# Mutations in a nanobody against a Clostridium protein

The target is a Clostridium protein, or possibly one domain of it, annotated as "No significant y".

Target sequence: MAKQNKETTEERKIVKETKYCEVFKAVSIIDDDYYSSIEKIKVKSKNRDEIRFALYKDTFKMERQFIPRSLDLTEKQLLELFGKAIEGKVFSEEFVNLLREKLNKT

Starting nanobody binder, numbered sequentially: QVQLVESGGGLVQAGDSLRLSCAASGRRLSSYNSGWFRQALGKEREFVAVINGLSGSTYYTDSVKGRFTISRDNAKNTVYLQMNSLKPEDTAVYYCARSLYDVPNSPLKESFVDYWGQGTQVTVSS

Structure prediction before any mutation:
Amino acid sequence: MAKQNKETTEERKIVKETKYCEVFKAVSIIDDDYYSSIEKIKVKSKNRDEIRFALYKDTFKMERQFIPRSLDLTEKQLLELFGKAIEGKVFSEEFVNLLREKLNKT
Amino acid sequence: QVQLVESGGGLVQAGDSLRLSCAASGRRLSSYNSGWFRQALGKEREFVAVINGLSGSTYYTDSVKGRFTISRDNAKNTVYLQMNSLKPEDTAVYYCARSLYDVPNSPLKESFVDYWGQGTQVTVSS
Repeated sequence: MAKQNKETTEERKIVKETKYCEVFKAVSIIDDDYYSSIEKIKVKSKNRDEIRFALYKDTFKMERQFIPRSLDLTEKQLLELFGKAIEGKVFSEEFVNLLREKLNKT
Repeated sequence: QVQLVESGGGLVQAGDSLRLSCAASGRRLSSYNSGWFRQALGKEREFVAVINGLSGSTYYTDSVKGRFTISRDNAKNTVYLQMNSLKPEDTAVYYCARSLYDVPNSPLKESFVDYWGQGTQVTVSS
């Protein structure tokens, strides 16, 4: 029996859900009480997957409070934007070289 | 600063049960993923179990499925590992871990662990 690579047809587990989106995966870095996150989401109104860049903060009353607004892009849009940033030298040469090395190890 | 303190380890006989606890202090970590790793003498540390801090979903390494249960008490900032039907092969130092790596249905990778405990010894005699 051949294995099919059709994981988009199966129900993905949700780590967090709001009325606007479902979140399936997330990574974060911490700087003091702020969290900078990249999240794989499904936007309910558009019924499509997007990548979210989000900021959260630990406050006195709430752990990891969402700080409006997020940037949500399809992977295609994100790739186009990164391509322009690299070509336009928005990133330093050092950053681009380190990013290339991280990508080569995947 | 953030500290994770494991407790509940000890010496038991094969077939016995133990419950490990990991209390966190210094920061509220209820939304973090909580996990357990273990390291047997002469071996590399290996993933055991993880519970997602937001959804509560769990994932286990194959060798402990059906015997170990990870759980949490957010009010106490504590995570637990209930270990039933213990085997000599479960002998190891057990470490708790907290991580912002939210990938469901997968092992927690060591490189994504944000905070480690110091470990507690579990020894299972035959």

All structures and binding effects described here are computed, not measured.

## Trial 1: S to R at position 31, Y to R at position 101

Binder S31 in CDR1 hydrogen-bonds to target E63 and R64, while Y101 in CDR3 rests against target V27. The pair is predicted to hurt binding severely. No reliable pose emerges; a long, positive side chain may fit poorly beside R64.

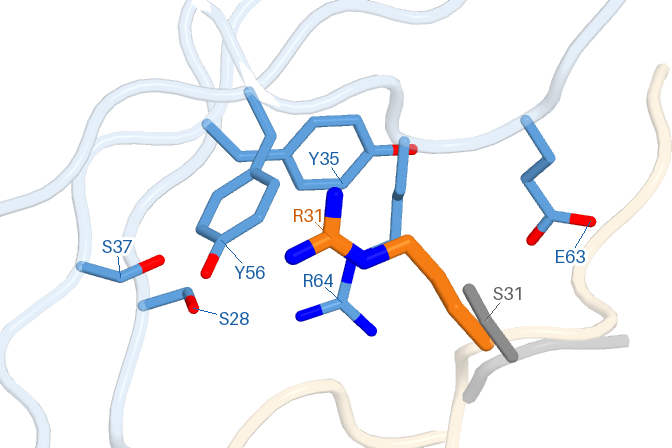
S to R at position 31 is overlaid on the earlier pose near target E63 and R64, with the old side chain gray, the new orange and the target blue. Only one of the repeated predictions is pictured each time, with dashes for its possible hydrogen bonds; some don't hold up in repeat predictions, and the text doesn't count them.

## Trial 2: S to H at position 31, D to N at position 102

Binder S31 bonds to target E63 and R64; D102 in CDR3 touches target V15 and pairs backbones with A26. The model reports greatly impaired binding. The pose is uncertain, and either histidine's bulk or the lost charge could be responsible.

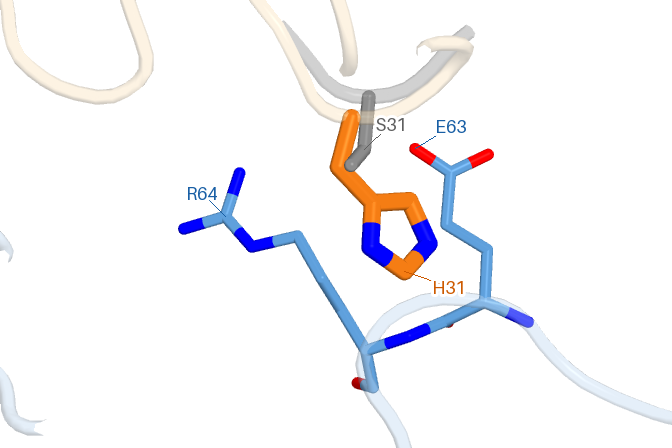
S to H at position 31 is overlaid on the earlier pose near target E63 and R64.

## Trial 3: S to N at position 55, N to D at position 105

Binder S55 in CDR2 contacts target V15, and N105 in CDR3 contacts target K13. The mutant is predicted to bind more readily and becomes the best design so far. N55 hydrogen-bonds to the backbone of target I14, and D105 forms a salt bridge with K13. Both additions plausibly help.

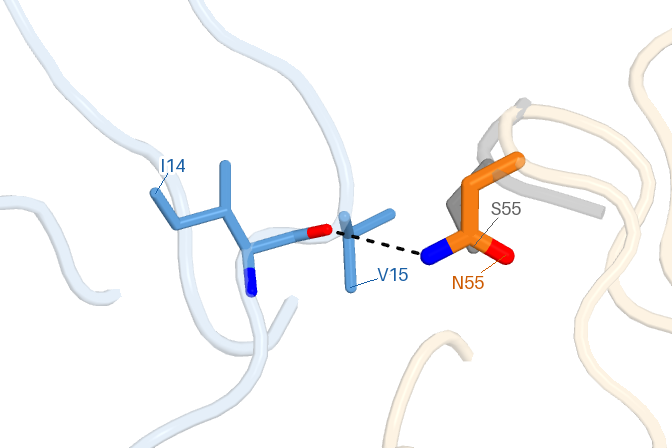
S to N at position 55 is shown with target I14 and V15.

## Trial 4: L to Q at position 100, D to E at position 102

Binder L100 in CDR3 lies against target S28, Y35 and R64, with which D102 now forms a salt bridge. Against the best design so far, the predicted outcome is a large loss. With no dependable pose, possible causes are a polar group in a nonpolar contact and an overlong acid.

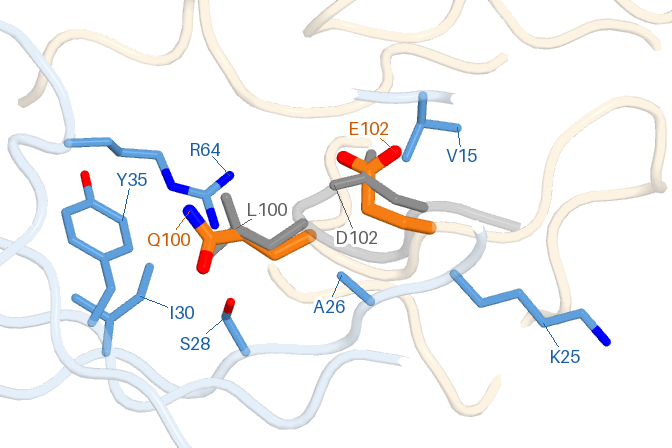
L to Q at position 100 and D to E at 102 are shown with target A26, S28, Y35 and R64.

## Trial 5: R to V at position 28, S to L at position 30

In CDR1, binder R28 hydrogen-bonds to the target T59 backbone, and S30 to target E63. The mutations strongly destabilize the modelled complex. Its geometry is unresolved, but neither nonpolar side chain can supply a hydrogen bond.

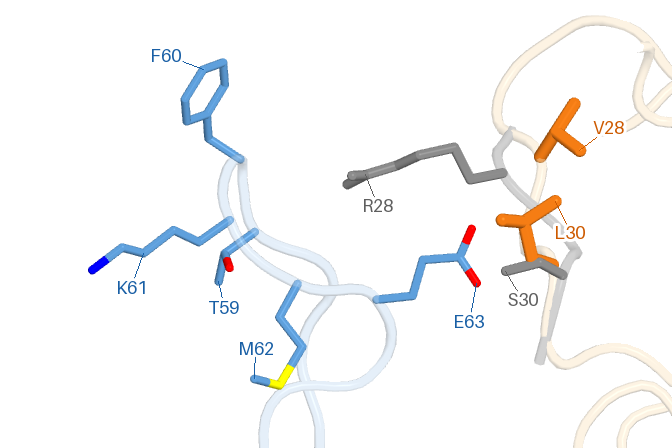
R to V at position 28 and S to L at 30 are shown with target T59 and E63.

## Trial 6: L to I at position 29, D to G at position 105

Binder L29 in CDR1 only grazes target E63, while D105 pairs with target K13. Predicted binding drops sharply, and no credible pose remains. Glycine cannot keep the salt bridge, and isoleucine's branching might distort CDR1.

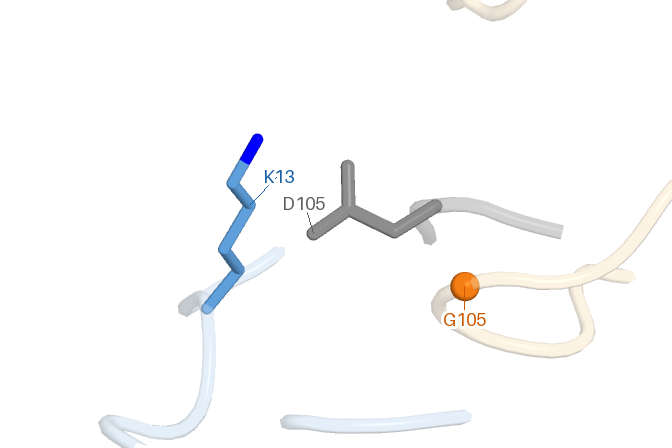
D to G at position 105 is overlaid on the earlier pose beside target K13.

## Trial 7: Y to V at position 32, Y to L at position 101

Binder Y32 in CDR1 rests on target Y35 and hydrogen-bonds to it; Y101 covers target V27. The model reports impaired binding. Both replacements make only faint contact, and binder S31 loses its bond to target R64, although L100 reaches target I29. The smaller side chains probably leave gaps.

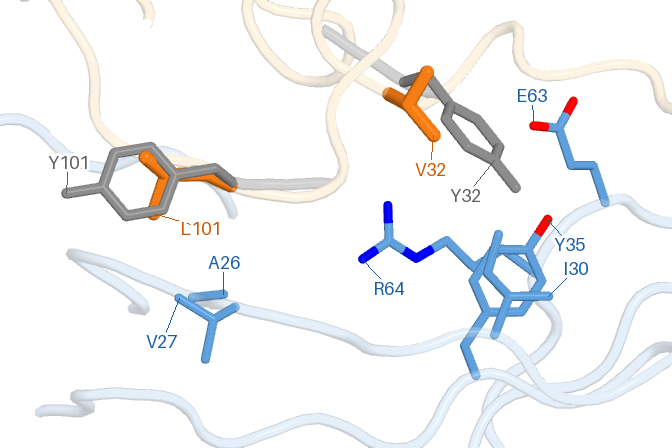
Y to V at position 32 and Y to L at 101 are shown with target V27, Y35 and R64.

## Trial 8: D to N at position 102, P to Y at position 104

Binder D102 bridges to target R64, and P104 in CDR3 sits against target K13 and V15. The mutant is expected to bind far less readily and has no settled pose. Both variants carrying N102 fare badly, suggesting that the charge matters, though tyrosine could also disrupt the loop.

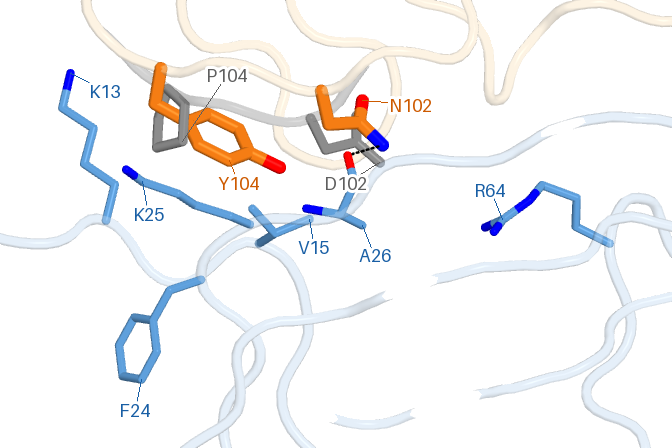
D to N at position 102 and P to Y at 104 are shown with target K13, V15, A26 and R64.

## Trial 9: R to V at position 28, Y to R at position 32

Binder R28 contacts target T59 and E63, while Y32 engages target Y35. The computed outcome is a large loss. The binder cannot be placed reliably, but losing both arginine's reach at 28 and the ring at 32 plausibly loosens CDR1.

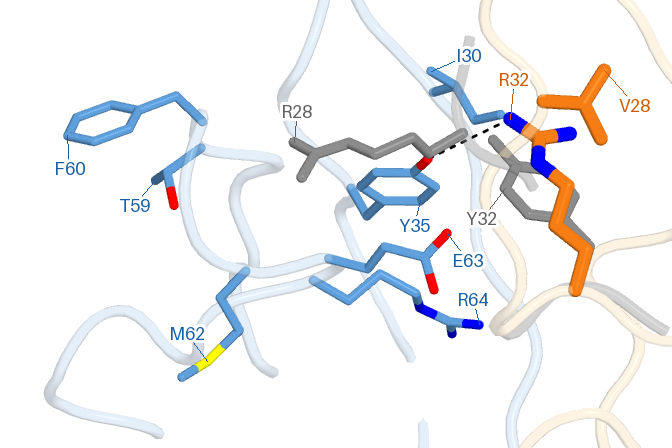
R to V at position 28 and Y to R at 32 are shown with target Y35, T59 and E63.

## Trial 10: S to N at position 30, N to T at position 33

Binder S30 bonds to target E63 through backbone and side chain; N33 in CDR1 has no lasting target contact. The pair stabilizes the modelled complex and is carried forward. N30 keeps only the backbone bond and T33 stays out of contact, but binder L100 gains a backbone hydrogen bond with target S28. The benefit may therefore be indirect.

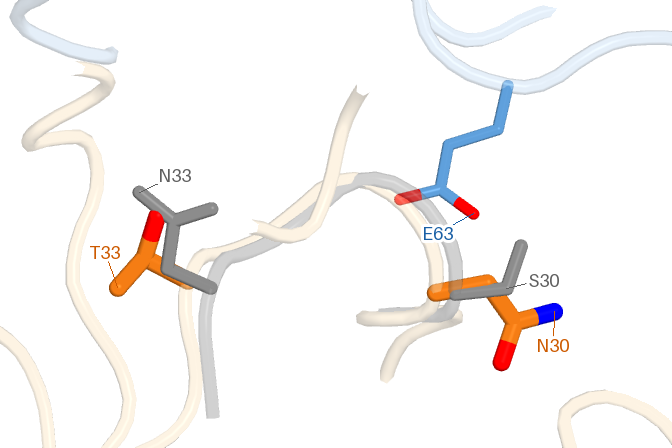
S to N at position 30 and N to T at 33 are shown with target E63.

## Trial 11: N to D at position 55, D to S at position 105

Binder N55 bonds to the target I14 backbone, and D105 pairs with target K13. These mutations are predicted to hurt binding. D55 still touches target V15 but loses the I14 bond, probably because aspartate lacks a side-chain donor. S105 trades the salt bridge for a hydrogen bond.

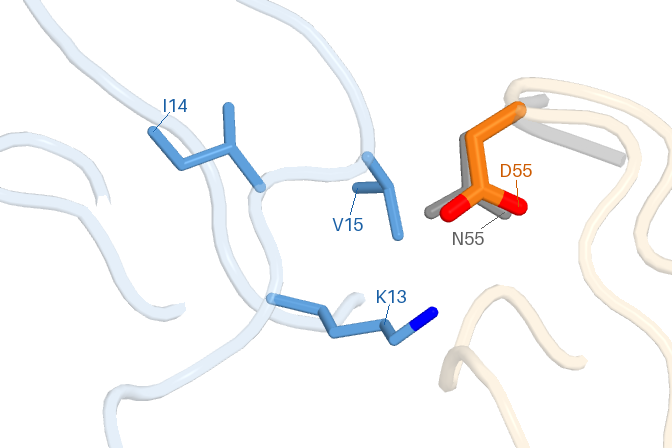
N to D at position 55 is shown with target I14 and V15.

## Trial 12: L to P at position 29, N to Y at position 55

Binder L29 brushes target E63, while N55 contacts target I14 and V15. The model gives much poorer binding and no trustworthy pose. Proline may bend CDR1, and tyrosine may be too large for asparagine's place.

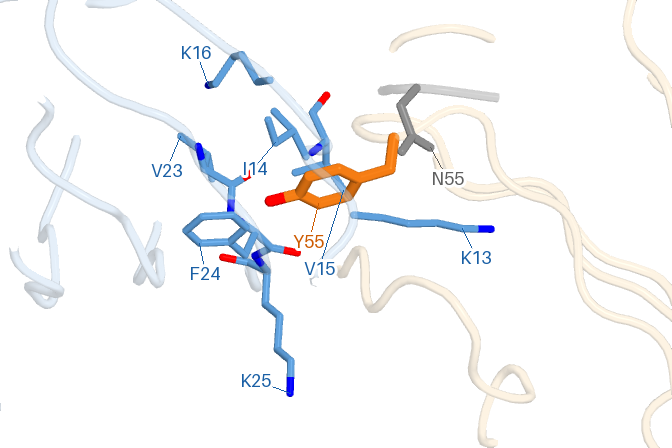
N to Y at position 55 is overlaid on the earlier pose near target I14, V15 and K16.

## Trial 13: Y to K at position 32, D to Y at position 102

Binder Y32 leans on target Y35, and D102 engages target A26 and R64. The mutant is predicted to bind far less readily. Its placement is uncertain, but giving up both an aromatic contact and a charge pair is a likely cost.

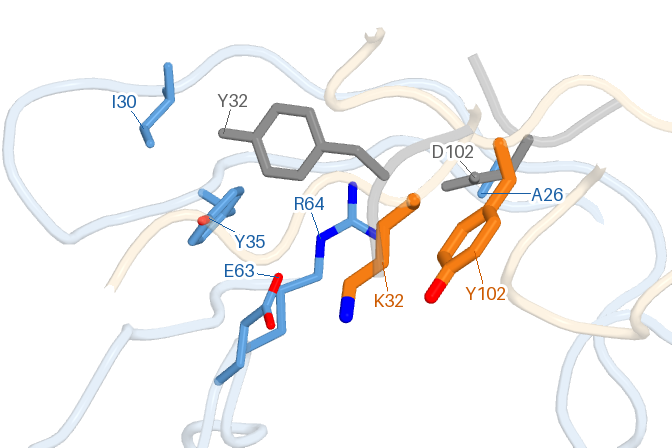
Y to K at position 32 and D to Y at 102 are overlaid on the earlier pose near target A26, Y35 and R64.

## Trial 14: L to D at position 29, D to E at position 105

Binder L29 lies at the edge of target E63, and D105 bridges to target K13. The predicted outcome is a large loss, without a clear pose. Since glutamate keeps the charge, suspicion falls on position 29, where leucine may support the loop's shape, though neither mutation is tested alone.

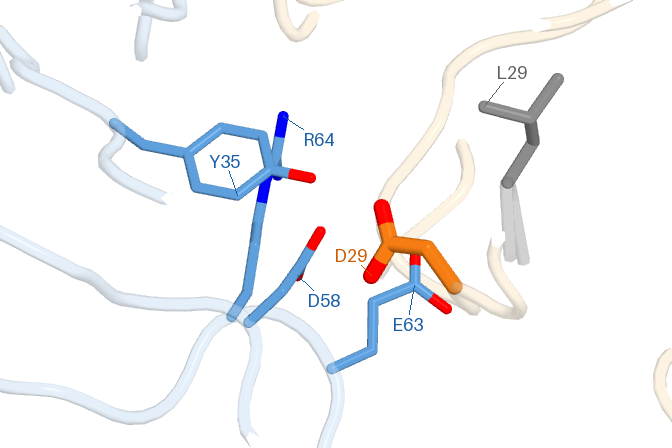
L to D at position 29 is overlaid on the earlier pose near target D58 and E63.

## Trial 15: V to L at position 103, F to Q at position 112

In CDR3, binder V103 touches target K25, while F112 makes no consistent target contact. The pair stabilizes the modelled complex, giving a new best design so far. L103 still touches K25, Q112 stays clear of the target, and binder N30 gains packing and another hydrogen bond with target E63. Contacts at the mutated positions do not explain the gain.

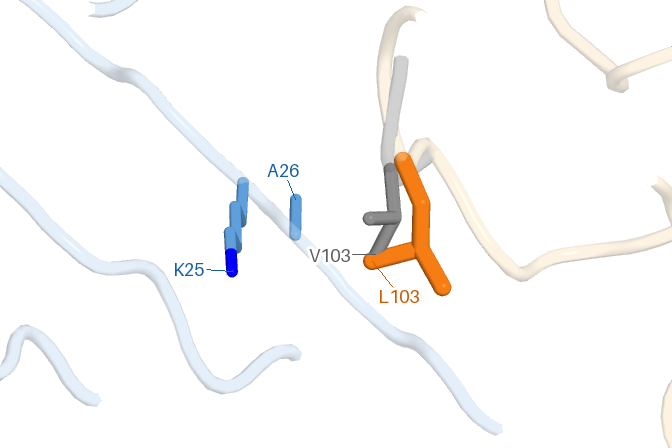
V to L at position 103 is shown with target K25 and A26.

## Trial 16: S to A at position 31, L to R at position 103

Binder S31 bonds to target E63 and R64, and L103 lies against target K25. Predicted binding suffers badly, with no convincing pose. Alanine lacks serine's hydroxyl, and arginine may repel K25.

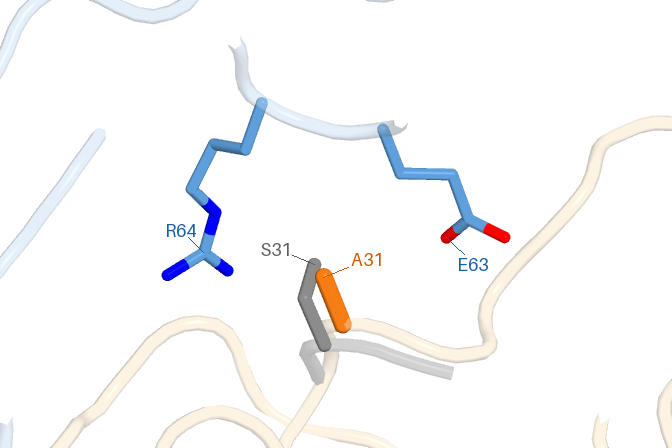
S to A at position 31 is shown with target E63 and R64.

## Trial 17: Y to G at position 32, P to A at position 104

Binder Y32 engages target Y35, while P104 touches target K13 and V15. The model reports greatly impaired binding. G32 merely grazes target R64, A104 keeps only K13, and binder R28 loses its bond to target T59. Removing both rings probably costs packing and loop rigidity.

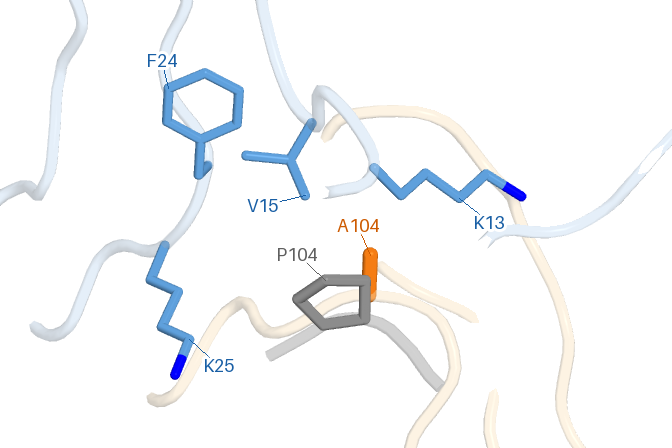
P to A at position 104 is shown with target K13 and V15.

## Trial 18: P to S at position 104, D to N at position 105

Binder P104 contacts target K13 and V15, and D105 pairs with K13. The mutant is expected to bind less readily. Both replacements touch K13, but the V15 contact and salt bridge disappear, as does binder S31's packing on target R64. Proline's ring and aspartate's charge may both contribute.

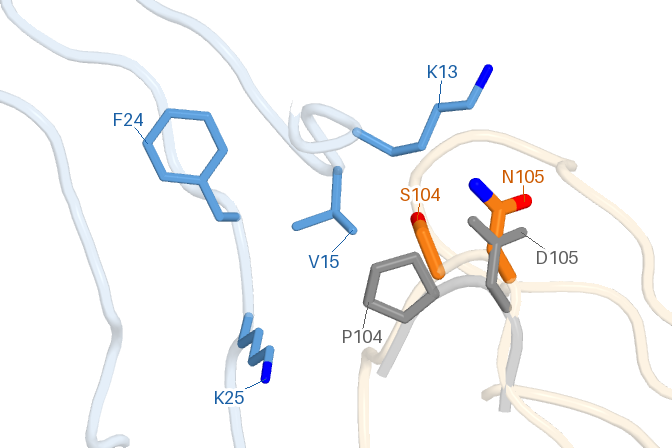
P to S at position 104 and D to N at 105 are shown with target K13 and V15.

## Trial 19: L to Q at position 54, Y to L at position 101

Binder L54 in CDR2 rests on target V15, and Y101 on target V27. The computed outcome is a large loss. L101 keeps its contact, but Q54 only skims the target, perhaps because an amide suits V15 poorly. Binder R28 swaps its target T59 bond for a salt bridge with E63, and S31 loses target R64.

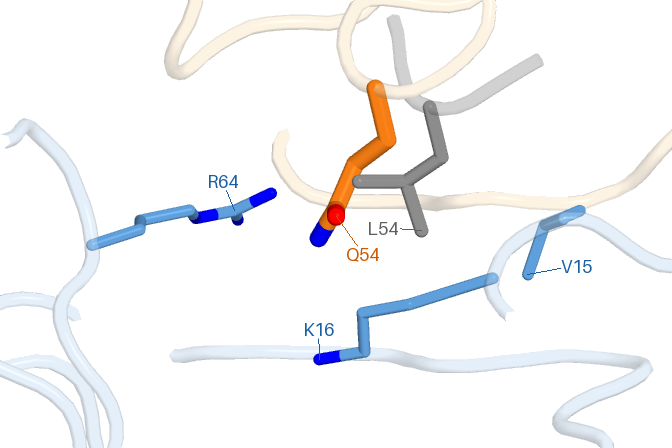
L to Q at position 54 is shown with target V15, K16 and R64.

## The final design and what the target favors

The best design overall comes from trial 15 and is predicted to bind far better than the start, with a confidently modelled interface. It carries N30, T33, N55, L103, D105 and Q112.

Final sequence: QVQLVESGGGLVQAGDSLRLSCAASGRRLNSYTSGWFRQALGKEREFVAVINGLNGSTYYTDSVKGRFTISRDNAKNTVYLQMNSLKPEDTAVYYCARSLYDLPDSPLKESQVDYWGQGTQVTVSS

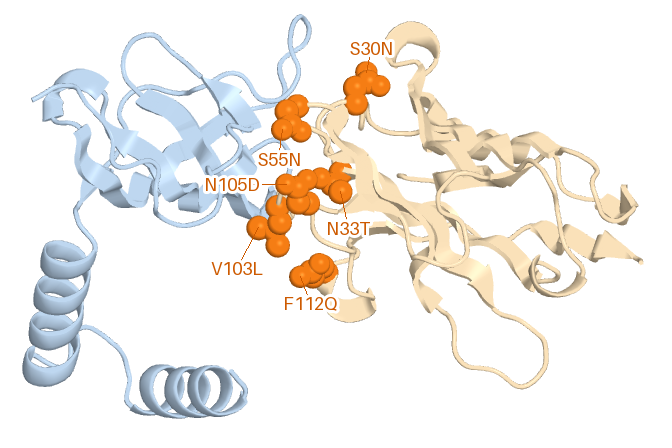
The final complex shows the target in pale blue, the binder in pale orange and the side chains changed from the start as orange spheres.

Because every trial pairs two mutations, individual preferences remain inferences. In CDR1, the predictions favor polar side chains: R28 for the target T59 backbone, N30 for target E63 and a small S31 for target E63 and R64. Aromatic Y32 meets target Y35, and R27, never mutated, bridges to target D33 and D58. In CDR2, they favor nonpolar L54 on target V15 and a hydrogen-bond donor, N55, beside target I14.

In CDR3, L100 and D102 pair backbones with the target strand at S28 and A26, while L100, Y101, L103 and P104 supply packing. Aspartates at binder positions 102 and 105 complement target R64 and K13.

The predictions argue against removing these acids, adding bulk at binder positions 31 or 55, giving up the rings at 32, 101 or 104, making 54 or 100 polar, or replacing L29 despite its slight target contact.